Designing a minibinder against a SlyX homolog

The starting design is an 81-residue minibinder with three helices, laid along a helical stretch of its target, the SlyX protein homolog from Aliidiomarina. Every structure and every judgment of binding here comes from computation, not experiment.

Target sequence: MKELELEKRMMDLESQVAFQEETIEQLNQLVAEQNHELATFKRHLQLLAGRLSQIKDQQSEDTNPVDERPPHY

Starting design: MKEELKKEILSILDNLVDDQFSKIDEILDAYEEKVGNPKLVRKVKSILYKRLRKQQSELSKEVDDFVDKLDDEQAKIVLNN

In silico complex, binder last:
């Protein structure tokens, strides 16, 4: 009877380990998703900063006092 | 206009992070319900929460730095788009 109780306890531990491995995999996937979502947020912030710098550079070029003359005549 | 823009961007970040906190809870509460190991679950939650809060703090600083570099006209453009 003691051997059967030990076998049952071994099976319970194996089941717990299997479920822990599944939970670890779920957490690994979640952490990867978290990193991706935060990286995407950061990338959108950087893209916005880049678009604003591009607009500012165009405005500075248009107001350059040594700009080429348009051919009116 | 910069303070309003900062609040809007930080709200987006905070909502994103709050969703991620909820997903951590969902996975670990399901594990706790099956295994009954509340001490381990609390410890793992604490580790993941601390990491996520650190990432949130770092990105919040990047938002602050981004907004601080804008002039009022640029902030108005971002808010309207």
């Amino acid at each position: 009877m003691k051997e059967l109780e030990l076998e049952k306890r071994m099976m319970d531990l194996e089941s717990q380990v299997a479920f822990q491995e599944e939970t670890i995999e779920q957490l690994n996937q979640l952490v990867a998703e978290q990193n991706h979502e935060l990286a995407t947020f950061k990338r959108h912030l950087q893209l916005l900063a880049g678009r604003l710098s591009q607009i500012k550079d165009q405005q500075s070029e248009d107001t350059n006092p040594v700009d080429e003359r348009p051919p009116h005549y | 206009m910069k303070e309003e823009l900062k609040k809007e961007i930080l709200s987006i970040l905070d909502n994103l992070v709050d969703d991620q906190f909820s997903k951590i809870d969902e996975i670990l509460d399901a594990y706790e319900e099956k295994v009954g190991n509340p001490k381990l679950v609390r410890k793992v939650k604490s580790i993941l929460y601390k990491r996520l809060r650190k990432q949130q703090s770092e990105l919040s600083k990047e938002v602050d730095d981004f907004v601080d570099k804008l002039d009022d006209e640029q902030a108005k453009i971002v808010l309207n788009n």

The binder's first helix follows the target from Phe41 back to Phe19. Its second helix covers target Asn35 to Leu52, and its third meets target Leu48 and Leu52. Most contacts are nonpolar, with a few hydrogen bonds and a salt bridge between binder Glu62 and target Lys42. All substitutions are in the binder, and each mutant is built on and compared with the running best, initially the starting design.

Mutant 1 has methionine in place of Gln20, arginine in place of Lys34 and methionine in place of Gln74. Gln20 touched target Gln34 and hydrogen-bonded to Glu37, Lys34 lay against target Phe19, and Gln74 grazed target Leu52 and Lys56. The mutant ranks better and becomes the running best. Met20 lies across target Gln34, Glu37 and Leu38, with a backbone hydrogen bond to Gln34. Arg34 stays on target Phe19, and Met74 settles against target Leu52 and Lys56. The flexible, nonpolar methionines probably bury more surface, though neither is tested alone.

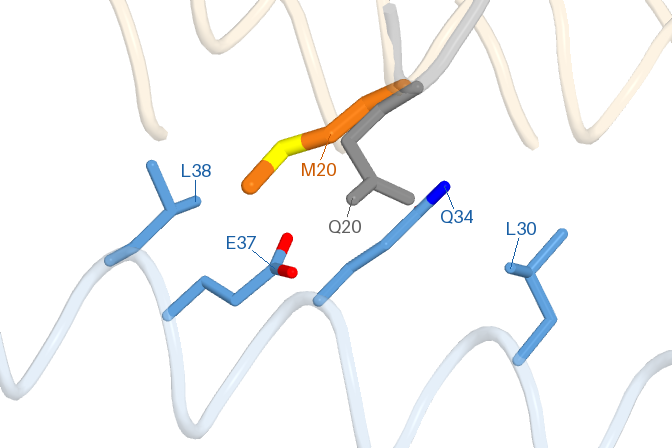
Methionine in place of Gln20 near target Leu30, Gln34, Glu37 and Leu38, with the old side chain gray, the new one orange and target residues blue. Only one of the repeated predictions is pictured each time, with dashes for its possible hydrogen bonds; the description keeps to bonds found in a majority of the models.

Mutant 2 puts glutamate in place of Val17, leucine in place of Lys23, valine in place of Phe66 and phenylalanine in place of Val78. These touched, respectively, target Leu38 (lightly), Leu30, the patch of Leu45, Leu48, Ala49 and Leu52, and Leu48 with Leu52. It ranks far worse, and no reliable bound arrangement emerges. Valine may be too small to cover the patch beneath the Phe66 ring.

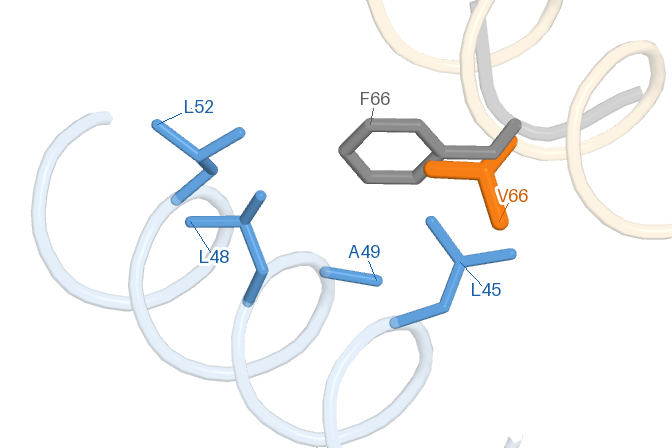
Valine in place of Phe66, overlaid on the earlier design's pose, with target Leu45, Leu48, Ala49 and Leu52.

Mutant 3 carries tryptophan in place of Leu16, arginine in place of Met20, serine in place of Arg34 and isoleucine in place of Val78. Leu16 skimmed target Glu37, Leu38 and Phe41, while the others met the target around Gln34, Phe19 and Leu48, respectively. Predicted binding is much weaker. Trp16 hydrogen-bonds to target Glu37 and Arg20 forms a salt bridge with it, but binder Leu13 leaves target Phe41, Arg20 misses target Leu38, and Ile78 misses target Leu48. The polar gains apparently cannot repay the lost nonpolar contact.

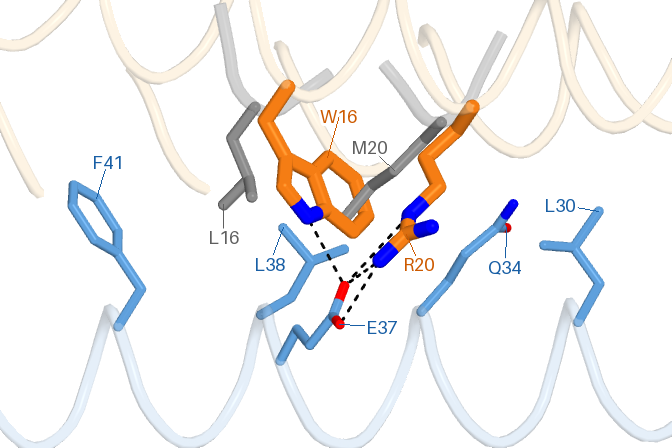
Arginine in place of Met20 and tryptophan in place of Leu16, near target Gln34, Glu37, Leu38 and Phe41.

Mutant 4 has glutamine in place of Met20, valine in place of Ile24, lysine in place of Gln55 and leucine in place of Met74. Both methionines sat as in mutant 1, Ile24 brushed target Leu30 and Gln34, and Gln55 hydrogen-bonded to target Asn35 beside Leu38. The combination is expected to reduce affinity. Val24 meets target Leu30 and Leu74 adds target Ile55, but Gln20 loses target Leu38 and Lys55 lacks the hydrogen bond. Either loss could contribute.

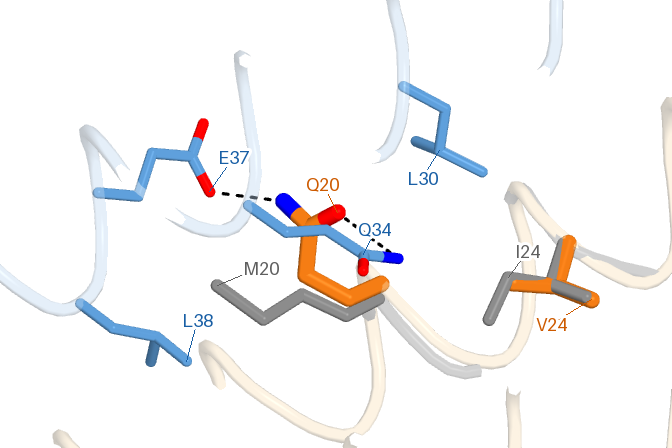
Glutamine in place of Met20 and valine in place of Ile24, near target Leu30, Gln34, Glu37 and Leu38.

Mutant 5 introduces asparagine in place of Met20, tyrosine in place of Arg34, threonine in place of Gln55 and isoleucine in place of Phe66. The old residues met the target around Gln34, Phe19, Asn35 and Leu45 to Leu52, respectively. These substitutions are expected to hurt badly. Asn20 misses target Leu38, Thr55 makes no bond to target Asn35, and Ile66 falls short of target Leu52. The shorter side chains probably lack the necessary reach.

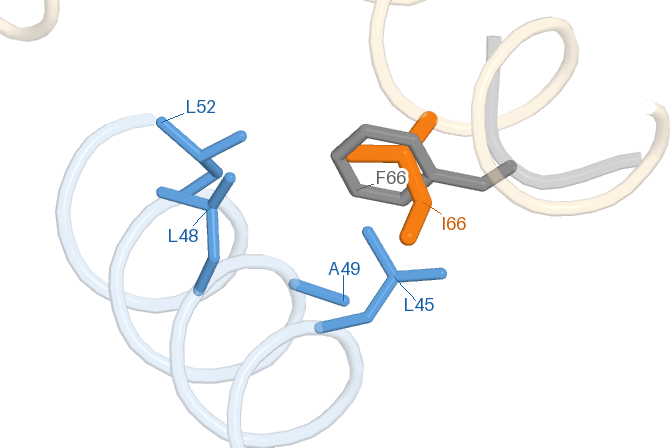
Isoleucine in place of Phe66, with target Leu45, Leu48, Ala49 and Leu52.

Mutant 6 takes leucine in place of Ile24, tyrosine in place of Leu28, leucine in place of Tyr31 and methionine in place of Leu48. Tyr31 covered target Phe19, Gln20 and Thr23, hydrogen-bonding to Gln20, and the others bordered the target's Leu27 to Gln34 stretch. The mutant ranks far worse. Leu24 and Met48 make firmer contact, but Leu31 retains only target Thr23. Removing the tyrosine's ring and hydroxyl is a plausible cause.

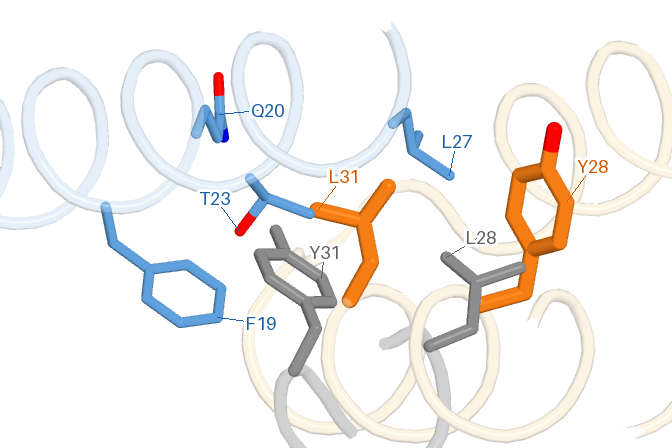
Leucine in place of Tyr31 and tyrosine in place of Leu28, near target Phe19, Gln20, Thr23 and Leu27.

Mutant 7 has alanine in place of Val17, alanine in place of Val35, valine in place of Leu48 and glutamate in place of Met74. Val35 rested on target Phe19 and Met74 on target Leu52 and Lys56, while Val17 and Leu48 made only glancing contact. Expected affinity falls sharply, with no dependable placement on the target. Smaller side chains and a charge beside target Leu52 may together remove too much nonpolar surface.

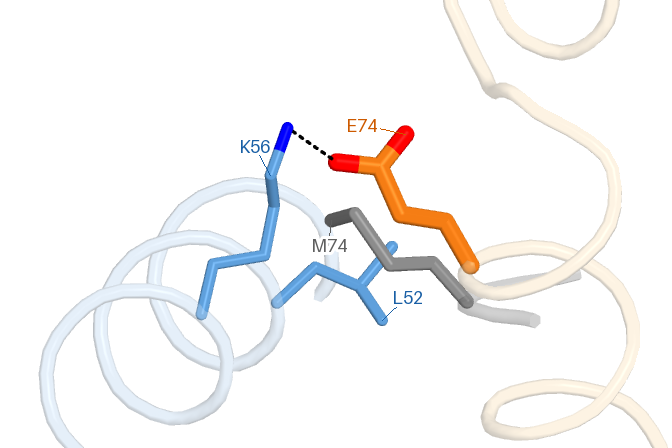
Glutamate in place of Met74, with target Leu52 and Lys56.

Mutant 8 puts leucine in place of Met20, phenylalanine in place of Tyr31 and isoleucine in place of Arg34. Met20 spanned target Gln34 to Leu38, Tyr31 bonded to target Gln20, and both Tyr31 and Arg34 touched target Phe19. It ranks far worse, and its bound position is uncertain. Phenylalanine lacks the hydrogen-bonding hydroxyl, and branched leucine may fit less easily than methionine, so added hydrophobicity alone seems insufficient.

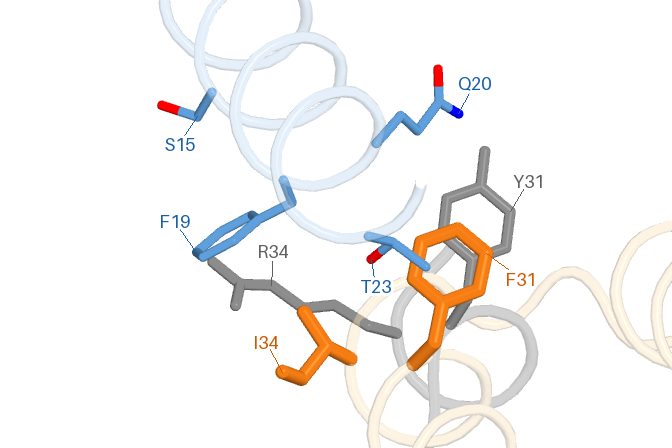
Phenylalanine in place of Tyr31 and isoleucine in place of Arg34, near target Ser15, Phe19, Gln20 and Thr23.

Mutant 9 carries lysine in place of Leu13, proline in place of Ala30 and proline in place of Glu62. The old residues lay on target Phe41, grazed target Phe19 and paired with target Lys42, respectively. The mutant is predicted to bind far more weakly, and no trustworthy complex results. Proline lacks the backbone NH used in helical hydrogen bonding, so both helices may distort.

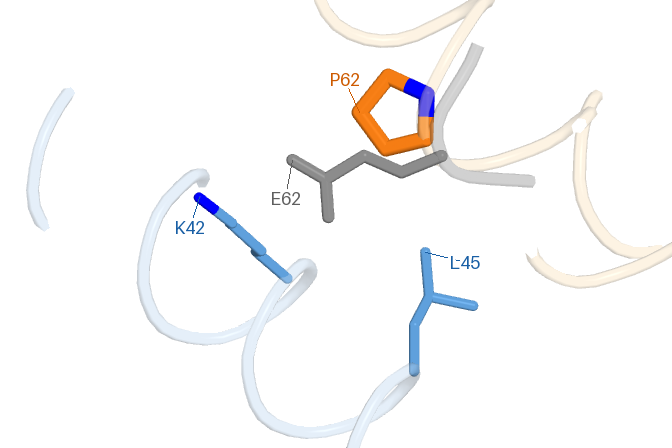
Proline in place of Glu62, with target Lys42 and Leu45.

Mutant 10 has isoleucine in place of Val17, glutamine in place of Met20 and glutamine in place of Arg51. Val17 skimmed target Leu38, Met20 covered target Gln34, Glu37 and Leu38, and Arg51 brushed target Val31 and Asn35. This ranks worse. Ile17 and Gln20 both reach target Leu38, but Gln51 drifts off the target, and binder Asp19 approaches target Glu37. Repulsion between those acids may contribute.

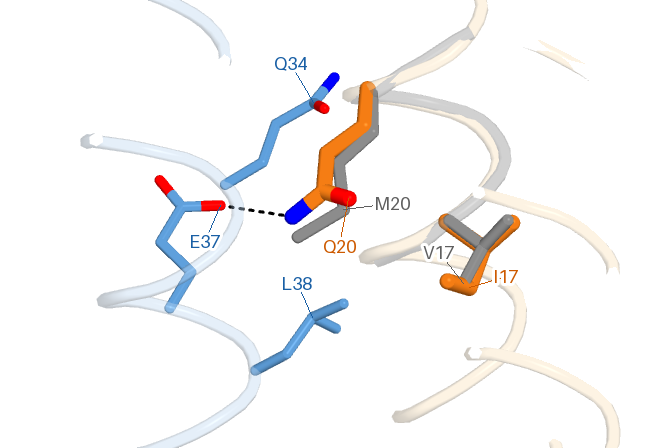
Glutamine in place of Met20 and isoleucine in place of Val17, near target Gln34, Glu37 and Leu38.

Mutant 11 combines glutamine in place of Met20, valine in place of Ile24, serine in place of Arg51 and lysine in place of Gln55. The first pair bordered target Gln34, and the second target Asn35. The prediction is for weaker binding. Lys55 keeps the bond to target Asn35 this time, while Ser51 loses contact and Gln20 misses target Leu38. The shared loss of Met20 may link this result to mutants 4 and 10.

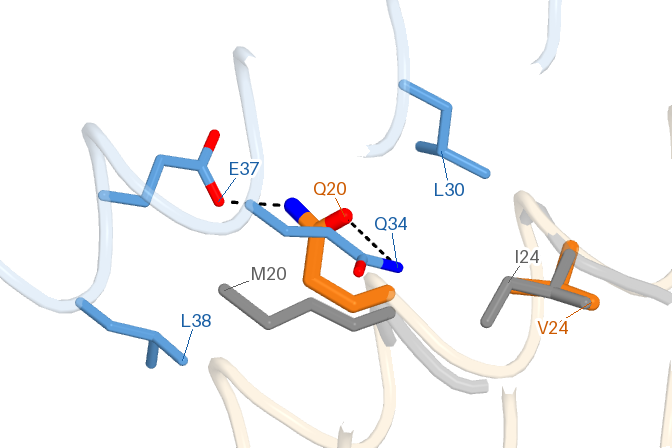
Glutamine in place of Met20 and valine in place of Ile24, with target Leu30, Gln34, Glu37 and Leu38.

Mutant 12 introduces valine in place of Ile24, lysine in place of Leu28, histidine in place of Leu52 and leucine in place of Val78. Leu28 rested on target Leu27, Val78 on target Leu48 and Leu52, and the other two lightly flanked target Gln34. A large drop in affinity is expected, and the binder finds no convincing position. Polar side chains facing target Leu27 and Leu38 may be costly to bury.

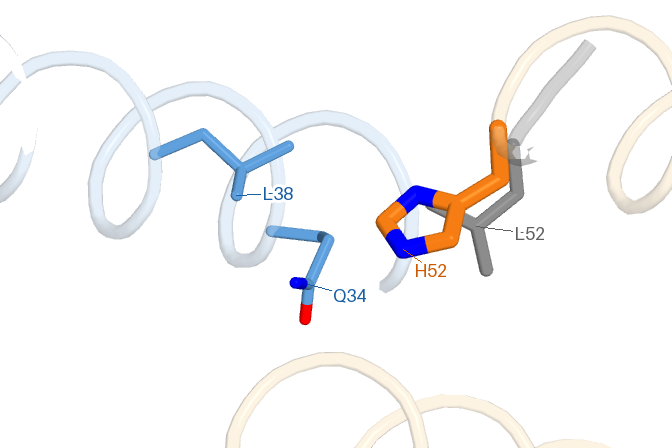
Histidine in place of Leu52, with target Gln34 and Leu38.

Mutant 13 has glutamine in place of Met20, valine in place of Arg51, isoleucine in place of Phe66 and arginine in place of Met74. Met20 spanned target Gln34 to Leu38, Arg51 grazed target Val31 and Asn35, and Phe66 and Met74 shared target Leu52. The set is expected to hurt. Gln20 hydrogen-bonds to target Gln34 and Glu37, but Val51 loses contact, Ile66 keeps only target Leu45 and Ala49, and Arg74 only target Lys56. Thinner coverage of target Leu52 probably matters.

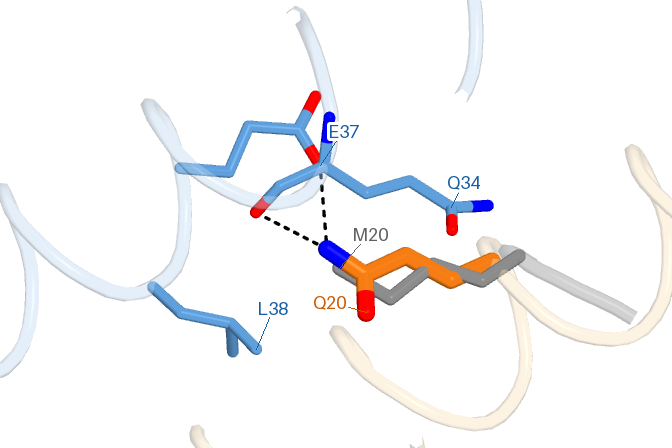
Glutamine in place of Met20, with target Gln34, Glu37 and Leu38.

Mutant 14 takes glutamine in place of Met20, valine in place of Ile24, aspartate in place of Glu62 and alanine in place of Val78. The first two bordered target Gln34, Glu62 paired with target Lys42, and Val78 touched target Leu48 and Leu52. It ranks far worse. Asp62 preserves the salt bridge, but Ala78 is out of reach, and binder Phe66 and Met74 both leave target Leu52. Val78 may help support that whole nonpolar cluster.

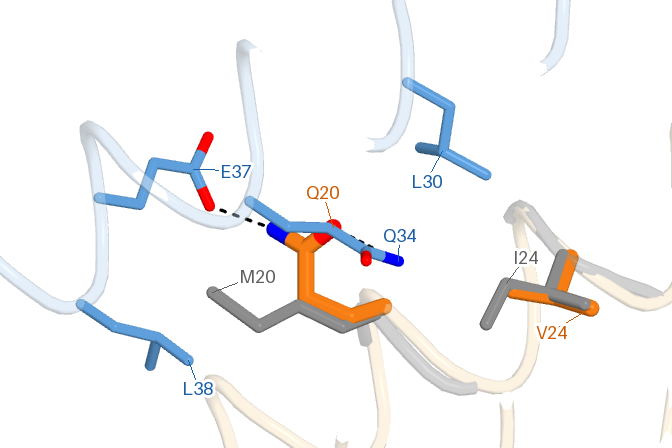
Glutamine in place of Met20 and valine in place of Ile24, beside target Leu30, Gln34, Glu37 and Leu38.

Mutant 15 puts serine in place of Tyr31, isoleucine in place of Val35, valine in place of Gln55 and tryptophan in place of Met74. Tyr31 and Val35 shared target Phe19, Gln55 bonded to target Asn35, and Met74 met target Leu52 and Lys56. Binding is predicted to weaken. Trp74 extends to target Ile55 and Gln59, and Ile35 to target Gln20. However, Ser31 touches and bonds to target Thr23 alone, and Val55 cannot bond to target Asn35. Those losses seem to outweigh the gains.

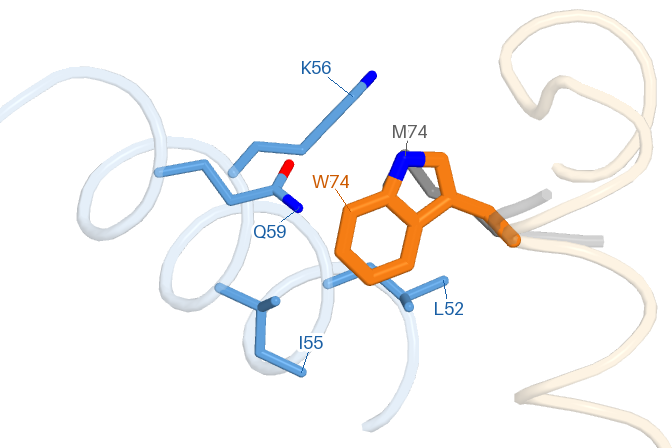
Tryptophan in place of Met74, with target Leu52, Ile55, Lys56 and Gln59.

Mutant 16 carries methionine in place of Val35, glutamine in place of Asn37, aspartate in place of Glu62 and serine in place of Lys69. Val35 touched target Phe19 and Glu62 paired with target Lys42, while the others had no lasting contact. The mutant is predicted to bind more tightly and becomes the running best, carrying all four forward. Met35 spreads over target Gln16, Phe19 and Gln20, and binder Arg34 gains a hydrogen bond to target Ser15. Asp62 keeps the salt bridge, Gln37 brushes target Gln20, and Ser69 stays clear. Fuller coverage around target Phe19 is the likeliest explanation, although no substitution is isolated.

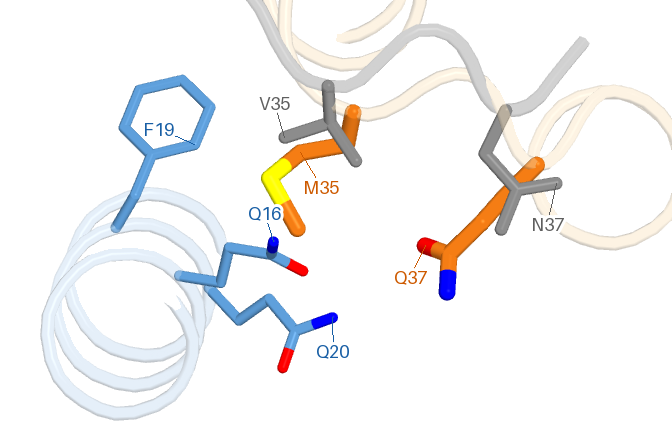
Methionine in place of Val35 and glutamine in place of Asn37, near target Gln16, Phe19 and Gln20.

Mutant 17 has methionine in place of Val17, leucine in place of Ile27, lysine in place of Arg34 and glutamate in place of Leu59. Val17 grazed target Leu38, Ile27 covered target Gln26, Leu27 and Leu30, Arg34 bonded to target Ser15, and Leu59 nestled among target Leu38, Phe41 and Lys42. It ranks far worse. Glu59 only skims target Lys42, Lys34 lacks the hydrogen bond, binder Leu27 trades target Leu30 for Thr23, and Met20 leaves target Glu37 and Leu38. A charge probably suits the nonpolar site of Leu59 poorly.

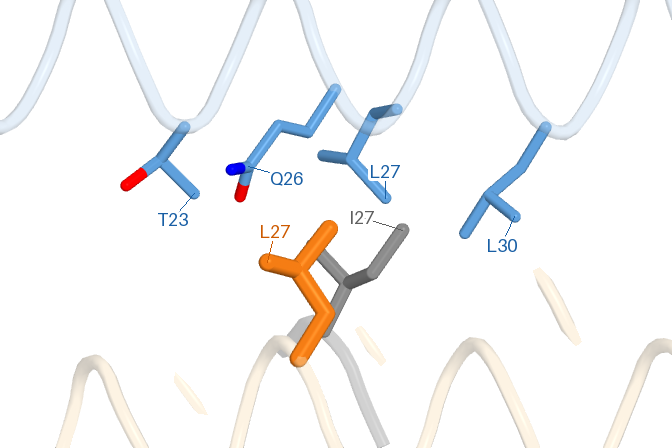
Leucine in place of Ile27, with target Thr23, Gln26, Leu27 and Leu30.

Mutant 18 introduces glutamine in place of Lys23, glutamate in place of Asp72 and alanine in place of Glu73. Only Lys23 had a steady contact, with target Leu30. The ranking is essentially unchanged, so the running best stands. Gln23 keeps that contact, and both it and binder Arg51 hydrogen-bond to target Gln34. The contacts do not explain why these additions bring no gain.

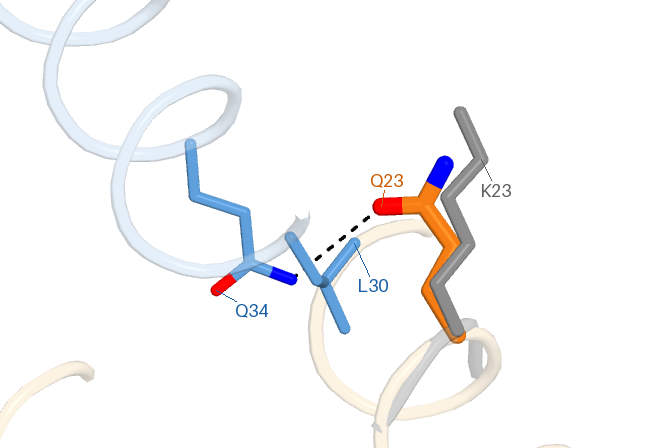
Glutamine in place of Lys23, with target Leu30 and Gln34.

Mutant 19 has isoleucine in place of Leu13, leucine in place of Val17, phenylalanine in place of Arg51 and aspartate in place of Leu52. Leu13 lay on target Phe41, Arg51 hydrogen-bonded to target Asn35, and Val17 and Leu52 skimmed target Leu38. The substitutions are expected to reduce affinity greatly. Ile13 keeps its contact, but Phe51 cannot make the bond, and Met20 shifts from target Glu37 and Leu38 to Leu30 and Val31. The center of the interface appears to have slipped.

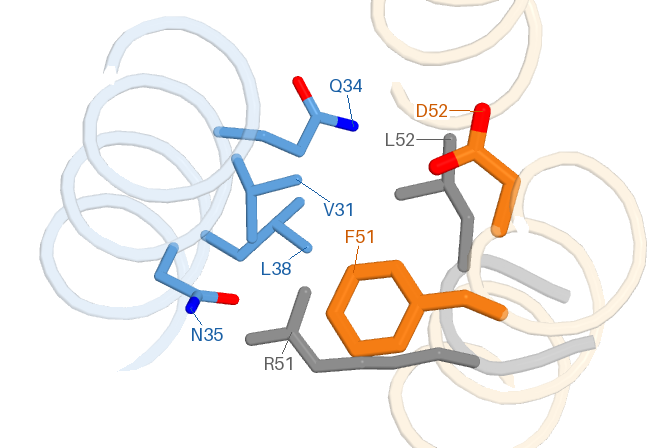
Phenylalanine in place of Arg51 and aspartate in place of Leu52, near target Val31, Gln34, Asn35 and Leu38.

The overall best is mutant 16, which ranks far better than the starting design and has a confidently predicted interface. It holds Met20, Arg34 and Met74 from mutant 1, plus Met35, Gln37, Asp62 and Ser69.

Final design: MKEELKKEILSILDNLVDDMFSKIDEILDAYEERMGQPKLVRKVKSILYKRLRKQQSELSKDVDDFVDSLDDEMAKIVLNN

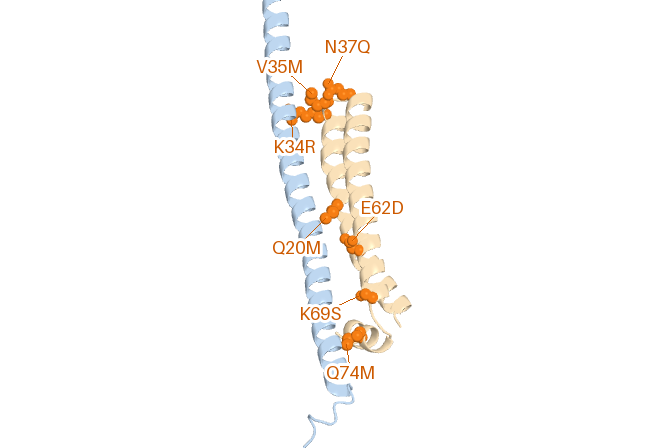
The final complex, with the target pale blue, the binder pale orange and side chains that differ from the start as orange spheres.

What does this target want from a binder? Since substitutions always come in groups, preferences at single positions remain inferences. The predictions favor continuous nonpolar coverage along the target helix. Around target Phe19, they favor the binder's aromatic, hydrogen-bonding Tyr31, with long side chains such as Arg34 and Met35 beside it. In the middle, binder Ile27 and Leu28 cover target Leu27, flexible Met20 spans target Gln34 to Leu38, and aliphatic Ile9, Leu13, Leu59 and Val63 surround target Phe41. At the far end, the binder's large Phe66 ring joins Leu70, Met74 and Val78 around target Leu52.

The favored polar contacts are specific: binder Arg51 and Gln55 hydrogen-bond to target Asn35, and an acid at binder position 62 pairs with target Lys42. The predictions disfavor shrinking Tyr31, Phe66 or Val78, placing charges against the target's nonpolar patches, putting proline within helices, and trading broad nonpolar contact for an extra hydrogen bond.